A tyrosine, set on a helix among leucine, methionine and valine side chains, marks this site on the DUF4313 domain-containing protein from Eubacteriales. The binder is an antibody Fv. All structures and binding outcomes here come from computed predictions of the interface, not from measurement.

Target: MNQEEVVLCGSSAYTKKYYLNPDFQKIPQGIQDELKLMCVLYTEDVGGTLTLKFDEDGDLVFETAADEGDLLYDEIGSVLKMKQLQNTKQELLESLEMYYKVMHQLDA

Starting design: VH: EVQLVQSGAEVKKPGSSVKVSCKASGYTFTFFTMHWVRQAPGQGLEWIGEIIIEEDEINYNQKFKDRATLTVDKSTSTAYMELSSLRSEDTAVYYCARSFLAFEIFLGIDIWGQGTLVTVSS VL: DIQMTQSPSSVSASVGDRVTITCKASQGIDYALAWYQQKPGKSPKLLIYATKNLASGVPSRFSDSGSGTDFTLTISSLQPEDFATYFCQQGRSYPYTFGGGTKVEIK

In silico complex, binder last:
């Protein structure tokens, strides 16, 4: 059937706002807080936007972007810091993938 | 690296108690549920109970409710299982094991400790 | 308590064989089933969780099927490292009971 990417959460240095997809409000509050901290600290450090989303295979991927004309955005540095974040939070991110795959199986 | 490291083997007399420790490292302790499971020699696996660490909620297998006590120390990321009034049939390897905390969804038990042999003999 | 009945209790097989293990719940458990592998002297290892979800690092020759009460684990082409005891576990209702185990041995 349809295989769509599903946004989990995201942050923007331009708007200074954080978004959590309401479909995930059932996960424990401590985990919601950790996701917010991860995303906001990343975009405060790097600029631009960060989006965490589940791809069509259920894998959690990070998507970074910068507005056209953002001359302060360091594309190489943003990738390096994104990889560092993925490594340090690997257990949480893998567990969220497990959760999503089961939830998708049960609700879809 | 995610690890659950348990205390060493114990030899106990009938009627006494044992307390097994389980030190977690490599992950955020409160994001997971800690299970306790035992395995008598040559036998299958028996679920003793769990503690949902963030919620401080304990769910016991009714078989053990009067004798088992599950606790945690969040400051040291350590879980404990105490079993009292020991009998010879309590001789088993006792495992701590974690599962990802997910409301109303069972995700299986993904990481297990190495096990602690408790031998009860007179 | 939900009883988990596993069969067979043992199977003798050769490398390359297809092995099927069954697990039956005494009442419906939806998809709340996990499979574990245990080698002698070692802790159990999660293979499959919530039916059809392969745990990280588990080879694709492992699969399962079923829902409700009747579940199967399949090893499509048995490898030397697969000789072990396999357990199912239900996670629908407390206590989270295990099946009695199936020992897969070299023929």
């Amino acid at each position: 059937m349809n295989q769509e990417e599903v946004v989990l959460c995201g942050s923007s240095a331009y708007t200074k706002k954080y978004y959590l997809n309401p479909d995930f409000q059932k996960i424990p509050q401590g985990i919601q807080d950790e996701l917010k901290l991860m995303c906001v600290l990343y975009t405060e450090d790097v600029g631009g936007t960060l989006t965490l989303k589940f791809d069509e295979d259920g894998d959690l991927v990070f998507e970074t972007a910068a507005d056209e004309g953002d001359l302060l955005y360091d594309e190489i540095g943003s990738v390096l810091k994104m990889k560092q974040l993925q490594n340090t939070k690997q257990e949480l991110l893998e567990s969220l993938e497990m959760y999503y795959k089961v939830m998708h199986q049960l609700d879809a | 690296e995610v690890q659950l490291v348990q205390s060493g083997a114990e030899v106990k007399k009938p009627g006494s108690s044992v307390k097994v420790s389980c030190k977690a490292s490599g992950y955020t302790f409160t994001f997971f549920t800690m299970h306790w499971v035992r395995q008598a020699p040559g036998q299958g696996l028996e679920w003793i109970g769990e503690i949902i660490i963030e919620e401080d909620e304990i769910n016991y297998n009714q078989k053990f409710k009067d004798r088992a006590t599950l606790t945690v120390d969040k400051s040291t990321s350590t879980a404990y299982m105490e079993l009292s009034s020991l009998r010879s049939e309590d001789t088993a390897v006792y495992y701590c094991a974690r599962s990802f905390l997910a409301f109303e969804i069972f995700l299986g038990i993904d990481i297990w400790g190495q096990g602690t042999l408790v031998t009860v003999s007179s | 308590d939900i009883q988990m009945t596993q069969s067979p209790s043992s199977v003798s097989a050769s490398v390359g064989d297809r092995v099927t293990i069954t697990c039956k719940a005494s009442q419906g458990i939806d998809y709340a089933l996990a499979w574990y592998q245990q080698k002698p002297g070692k802790s159990p290892k999660l293979l499959i969780y919530a039916t059809k979800n392969l745990a990280s690092g588990v080879p694709s020759r492992f699969s399962d099927s079923g829902s409700g009460t009747d579940f199967t684990l399949t090893i499509s082409s048995l490898q030397p490292e697969d000789f072990a005891t396999y357990f199912c576990q239900q996670g629908r209702s407390y206590p989270y009971t295990f099946g009695g185990g199936t020992k897969v041995e070299i023929k």

Binder residues carry the label VH or VL and are numbered sequentially along each chain; unlabelled residues, such as that tyrosine, Tyr99, belong to the target. Each variant is made from and compared with the reference, the best design so far.

True or false: VH Leu107Ile is predicted to strengthen binding.

Result: True, and this variant becomes the reference. In CDR-H3, leucine lies against Met98, Tyr99 and Val102. Isoleucine lets go of Val102, while VL Tyr31 gains contact with Gln105. Branching nearer the backbone may fit this hydrophobic patch more comfortably.

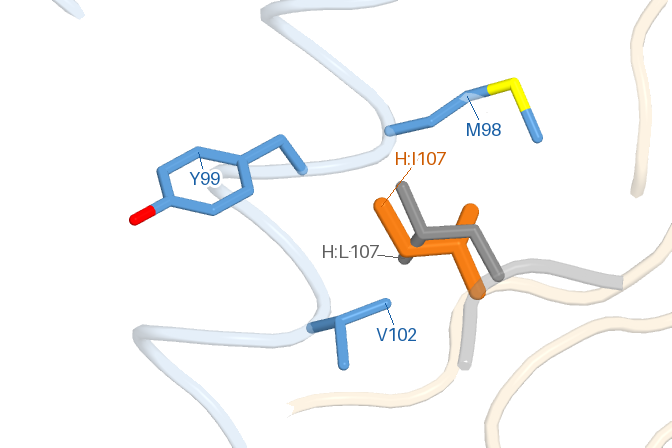
VH Leu107Ile beside Met98, Tyr99 and Val102, with the old side chain gray, the new one orange and target residues blue. In every panel, a dashed line is a polar contact in that particular model; the text follows the consensus of the predictions, so the two can differ.

Is the VH Gly26Gln/Phe100Tyr variant predicted to be the better binder?

Result: No, it is predicted to be far worse. In the reference, VH Gly26 grazes Glu91, and VH Phe100 nestles among Ile31, Ser95, Leu96 and Tyr99. The variant cannot be placed reliably on the target. Burying a hydroxyl in those largely nonpolar surroundings could be costly, but either change may be responsible.

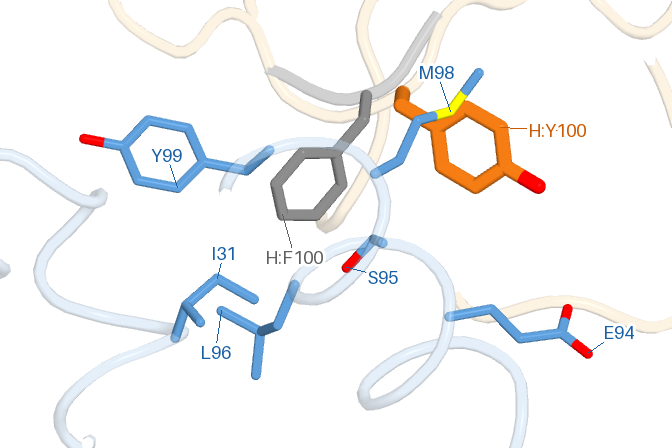
VH Phe100Tyr with Ile31, Ser95, Leu96 and Tyr99.

Assume VH Phe32Tyr is introduced. Is binding predicted to drop?

Result: No, it is predicted to rise, and the change is kept. This CDR-H1 ring still rests on Ser95 but now hydrogen-bonds to it and to the Glu91 backbone. VH Phe100 also reaches Leu92. The added hydroxyl probably helps because it finds polar partners without giving up the ring's packing.

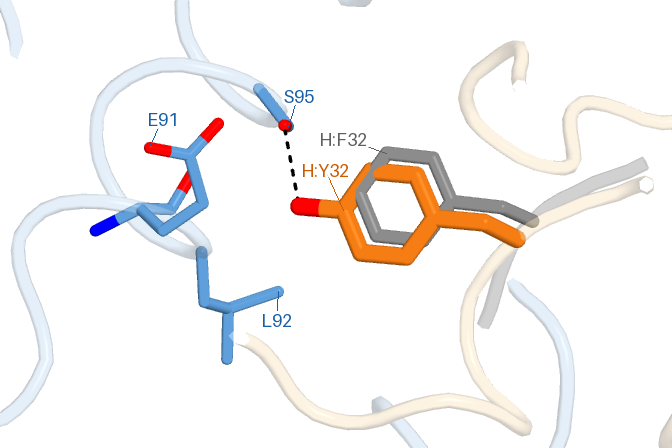
VH Phe32Tyr with Glu91, Leu92 and Ser95.

Does VH Phe106Trp/VL Tyr31Arg affect predicted binding?

Result: It seems to: modelled binding improves, and both changes enter the reference. Either ring at VH 106 only brushes Val102, and arginine at VL 31, in CDR-L1, meets Gln105 as tyrosine does. VH Asp110 no longer sits close to the like-charged Glu91, which may ease repulsion, but the changed residues' own contacts explain little.

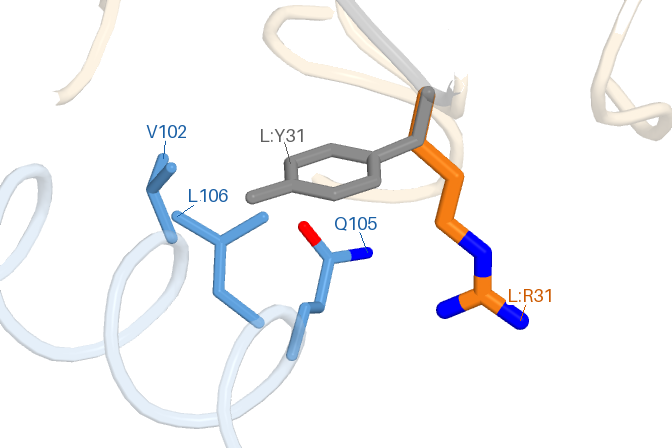
VL Tyr31Arg with Val102, Gln105 and Leu106.

True or false: VL Arg31Tyr is predicted to strengthen binding.

Result: False; predicted binding is essentially unchanged, so arginine stays. The restored tyrosine only skims Gln105 and Leu106, whereas arginine leans on Gln105. Since this reversal costs so little, the preceding gain probably comes from VH Trp106.

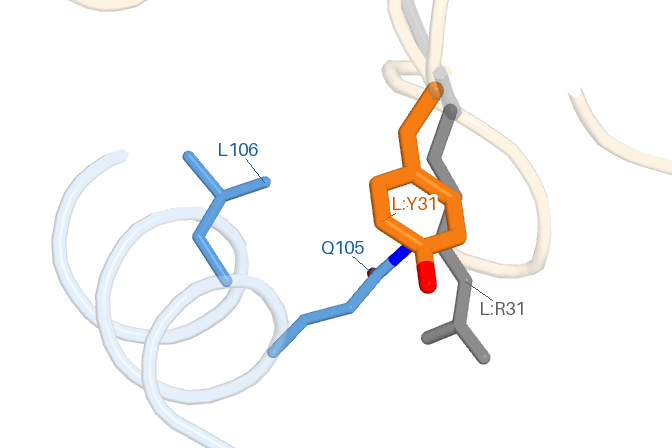
VL Arg31Tyr with Gln105 and Leu106.

Is VH Tyr32Asn/Phe103Leu predicted to bind better than the reference?

Result: No, it is predicted to bind far worse. The short asparagine loses the hydrogen bonds to Glu91 and Ser95, and leucine at VH 103 scarcely reaches Pro28, where phenylalanine rests. VH Phe100 also slips off Leu92 and Leu96, although VH Ile105 gains Met103. Losing the tyrosine is a plausible cause, but the changes are not separated.

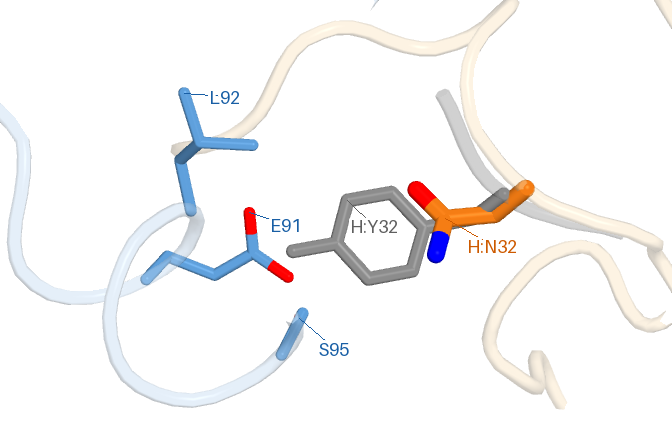
VH Tyr32Asn with Glu91, Leu92 and Ser95.

Suppose VH Ile105Met is made. Is binding expected to drop?

Result: Yes, it is predicted to drop. Methionine keeps this CDR-H3 position's contacts with Tyr99, Val102 and Leu106 and adds Met103, so contacts alone do not explain the loss. Its more flexible chain may cost more to hold in place.

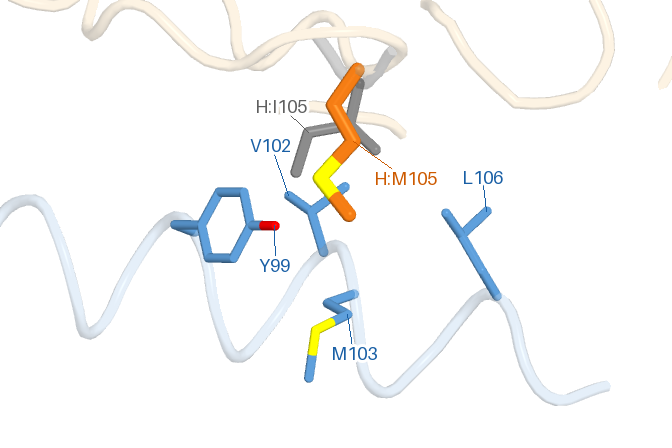
VH Ile105Met with Tyr99, Val102, Met103 and Leu106.

Does VH Glu104Gly/Ile105Leu alter predicted binding?

Result: It doesn't appear to, and the reference stands. Glycine gives up the glutamate's packing and salt bridge with Lys26, while leucine keeps isoleucine's partners and adds Met103. Either both changes are mild or their effects cancel.

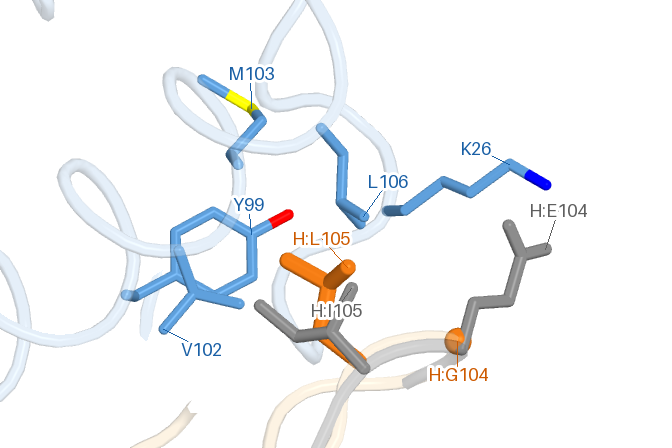
VH Glu104Gly/Ile105Leu with Lys26, Tyr99, Val102, Met103 and Leu106.

True or false: VH Ile107Tyr strengthens modelled binding.

Result: False; modelled binding gets much weaker. Tyrosine covers Met98 and Tyr99 and extends to Val102, but VL Thr51 loses its backbone hydrogen bond to Gln105, and VH Glu104 its packing against Lys26. The large ring may push neighbouring loops aside. Both leucine and tyrosine reach Val102 and trail isoleucine, suggesting that room here is limited.

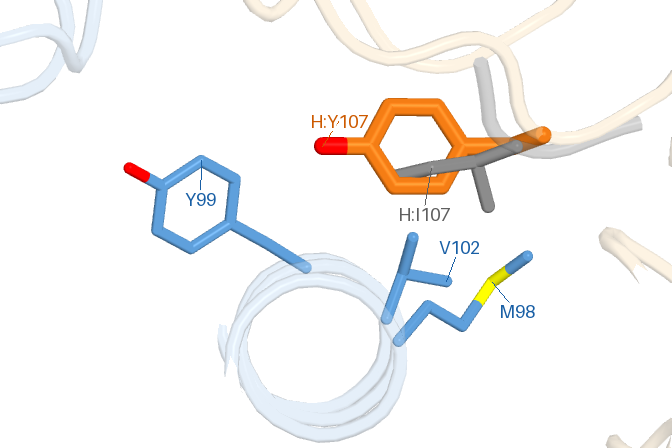
VH Ile107Tyr with Met98, Tyr99 and Val102.

Is the VH Leu101Ser/Phe103Gly variant predicted to be the better binder?

Result: Yes, it is predicted better and becomes the reference. Both CDR-H3 positions leave Pro28: serine has no lasting contact, and glycine just grazes Lys26. VH Ile105 gains Met103, yet VH Glu104 loses packing against Lys26 and VH Asp110 again nears Glu91. These contacts do not account for the gain; perhaps smaller residues let the loop settle more easily.

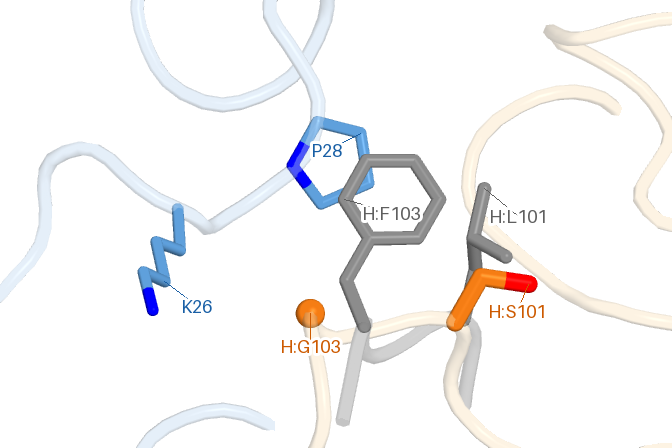
VH Leu101Ser/Phe103Gly with Lys26 and Pro28.

Assume VH Phe100Ile is introduced. Is binding predicted to drop?

Result: Yes, a drop is predicted. Phenylalanine spans Ile31, Leu92, Ser95, Leu96 and Tyr99, of which isoleucine keeps only Ser95. Glu91 loses its contact with VH Tyr27 and its hydrogen bond from VH Tyr32, and the Lys26 salt bridge breaks. New contacts from VH Glu54 to Pro28 and Gln29 do not compensate. Isoleucine seems too short to fill this hollow.

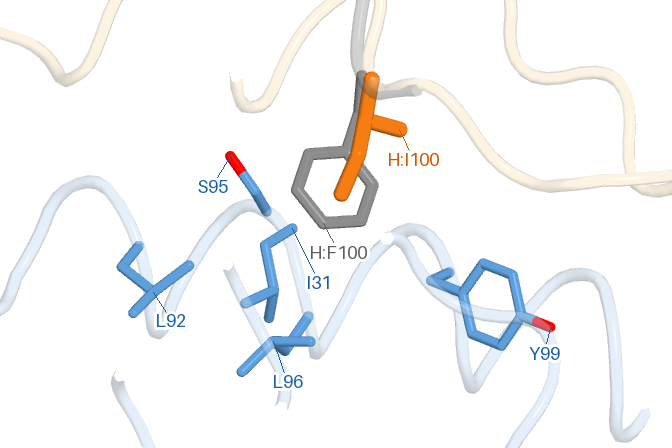
VH Phe100Ile with Ile31, Leu92, Ser95, Leu96 and Tyr99.

Does VH Glu104Asp affect computed binding?

Result: Apparently not, so glutamate remains. The shorter aspartate touches Lys26 but no longer forms the salt bridge. Together with the earlier glycine variant, this suggests that the charge pair with this target loop contributes little.

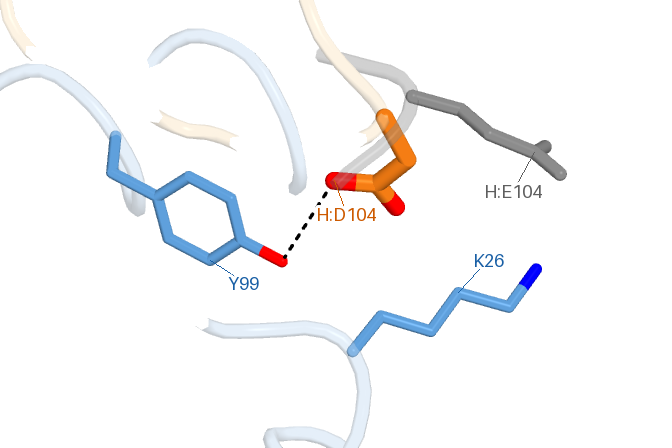
VH Glu104Asp with Lys26 and Tyr99.

True or false: VL Tyr49Glu is expected to strengthen binding.

Result: False; predicted binding is far weaker. This framework tyrosine lies across Met98 and Val102. With glutamate, the binder takes a different pose, in which the new side chain meets Leu80 and forms a salt bridge with Lys83. A carboxylate is probably a poor cover for the original hydrophobic patch.

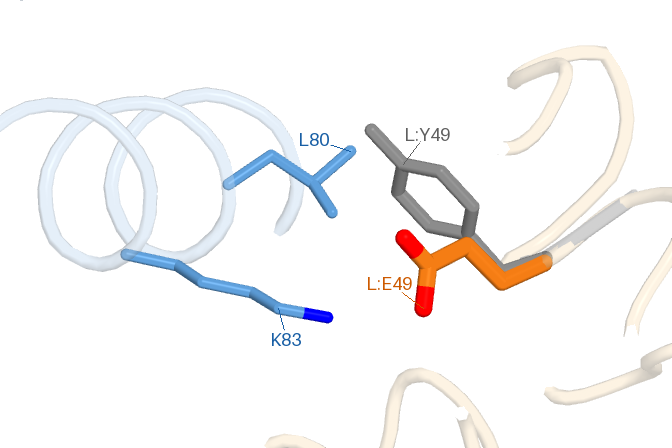
VL Tyr49Glu with Leu80 and Lys83, the reference binder overlaid on the variant's pose.

Is VH Glu54Leu predicted to make a better binder?

Result: No, it is predicted comparable and is not kept. This CDR-H2 position trades a hydrogen bond to the Gly30 backbone for nonpolar contact with Pro28 and Ile31. Meanwhile VH Phe31 loses Gly30, and VH Asp110 moves away from Glu91. The gains and losses may roughly balance.

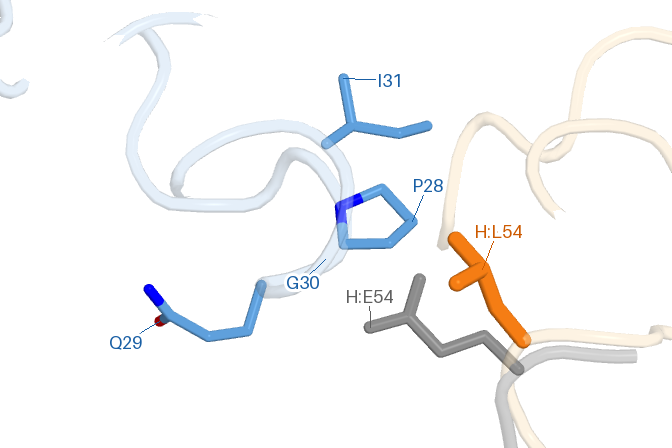
VH Glu54Leu with Pro28, Gln29, Gly30 and Ile31.

Suppose VH Phe31Ile/VL Lys52Gly is introduced. Is binding predicted to fall?

Result: Yes, it is predicted to fall. In CDR-H1, isoleucine keeps the target's Gly30 and Ile31 but loses Glu34 and Leu92. VL 52 makes no sustained contact in either form. The ring's lost reach across neighbouring helices is the likelier cause, though glycine could also loosen CDR-L2.

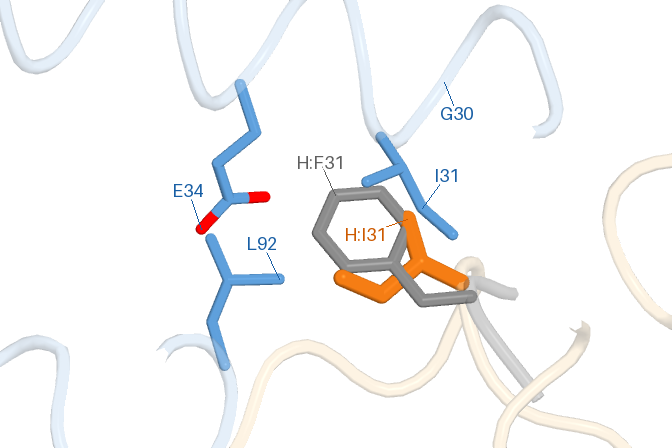
VH Phe31Ile with the target's Gly30, Ile31, Glu34 and Leu92.

Does VH Ala102Phe make a difference to predicted binding?

Result: It doesn't seem to, and alanine stays. Phenylalanine keeps the Tyr99 contact and adds Pro28, which VH Glu54 now touches too. There seems to be room for a ring here, but little reward for covering Pro28.

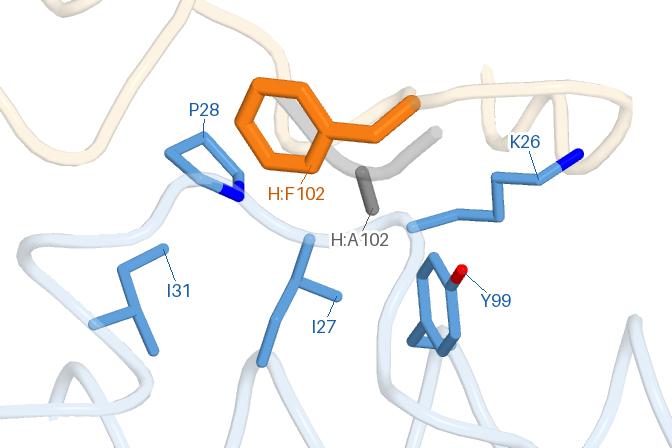
VH Ala102Phe with Lys26, Ile27, Pro28, Ile31 and Tyr99.

True or false: VH Phe100Trp/VL Ala50Leu strengthens predicted binding.

Result: False; predicted binding is much weaker, with no dependable placement on the target. In the reference, VH Phe100 fills the hollow beside Leu96, while VL Ala50 sits against Val102 and hydrogen-bonds to Gln105 through its backbone. Either enlargement could overcrowd a close fit.

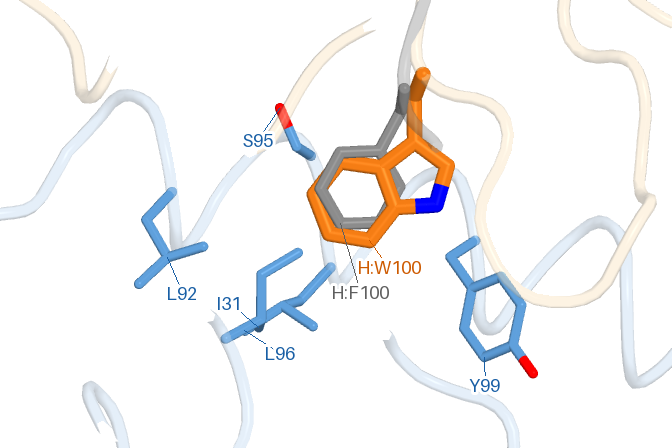
VH Phe100Trp with Ile31, Leu92, Ser95, Leu96 and Tyr99.

Is the VH Ser101Asp/VL Arg31Asn variant predicted to be the better binder?

Result: No, it is predicted comparable, and the reference holds. Aspartate reaches Pro28, which serine does not, while asparagine replaces arginine's packing against Gln105 with glancing contact there and at Leu106. Both positions appear tolerant, though opposing effects could cancel.

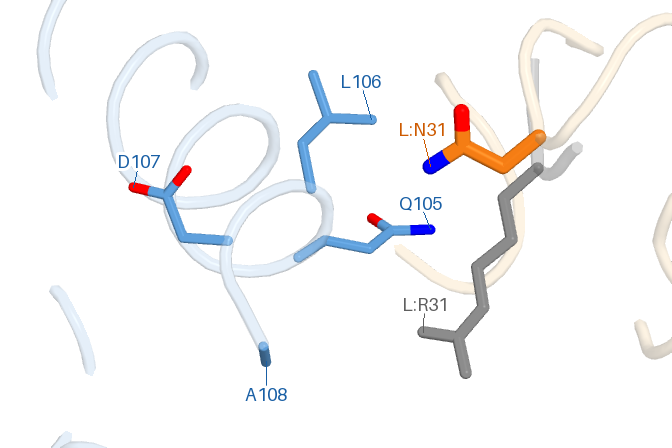
VL Arg31Asn with Gln105, Leu106, Asp107 and Ala108.

The best design overall carries VH Phe32Tyr/Leu101Ser/Phe103Gly/Phe106Trp/Leu107Ile and VL Tyr31Arg. It is predicted to bind far better than the starting design, and its interface is modelled with confidence.

Final design: VH: EVQLVQSGAEVKKPGSSVKVSCKASGYTFTFYTMHWVRQAPGQGLEWIGEIIIEEDEINYNQKFKDRATLTVDKSTSTAYMELSSLRSEDTAVYYCARSFSAGEIWIGIDIWGQGTLVTVSS VL: DIQMTQSPSSVSASVGDRVTITCKASQGIDRALAWYQQKPGKSPKLLIYATKNLASGVPSRFSDSGSGTDFTLTISSLQPEDFATYFCQQGRSYPYTFGGGTKVEIK

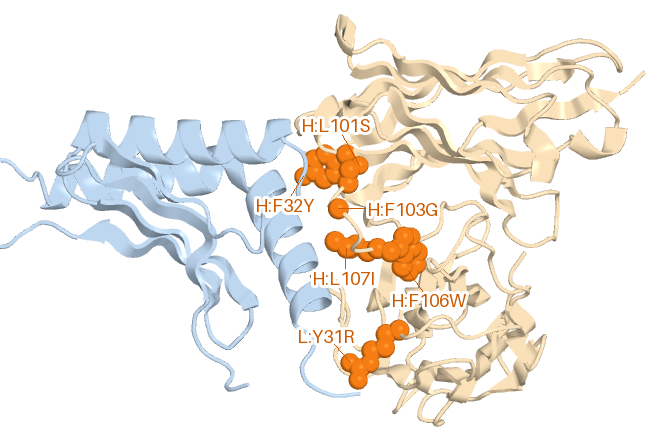
The whole final complex, with the target pale blue, the binder pale orange and side chains that differ from the start as orange spheres.

The predictions favor a binder that fits closely over the hydrophobic helical surface around Tyr99. They favor phenylalanine at VH 100, between Ile31, Leu92, Leu96 and Tyr99, and probably at VH 31, with isoleucine at VH 107 and a branched aliphatic residue at VH 105. VL Tyr49 covers Met98 and Val102, with the small VL Ala50 alongside. Polar groups suit places where partners are in reach, most clearly VH Tyr32 at Ser95 and the Glu91 backbone. The best design also keeps a salt bridge from VH Arg98 to Glu91 and CDR-L2 backbone hydrogen bonds to Gln105.

Small residues at VH 101 and 103 are favored as a pair, and tryptophan probably helps at VH 106, although these make little direct contact. Extra contact with Lys26 or Pro28 earns little. The predictions argue against isoleucine at VH 100, methionine at VH 105, a bulky ring at VH 107 and a negative charge at VL 49. On the less certain evidence of paired changes, they also disfavor enlarging VH Phe100 or VL Ala50 and shortening VH Tyr32.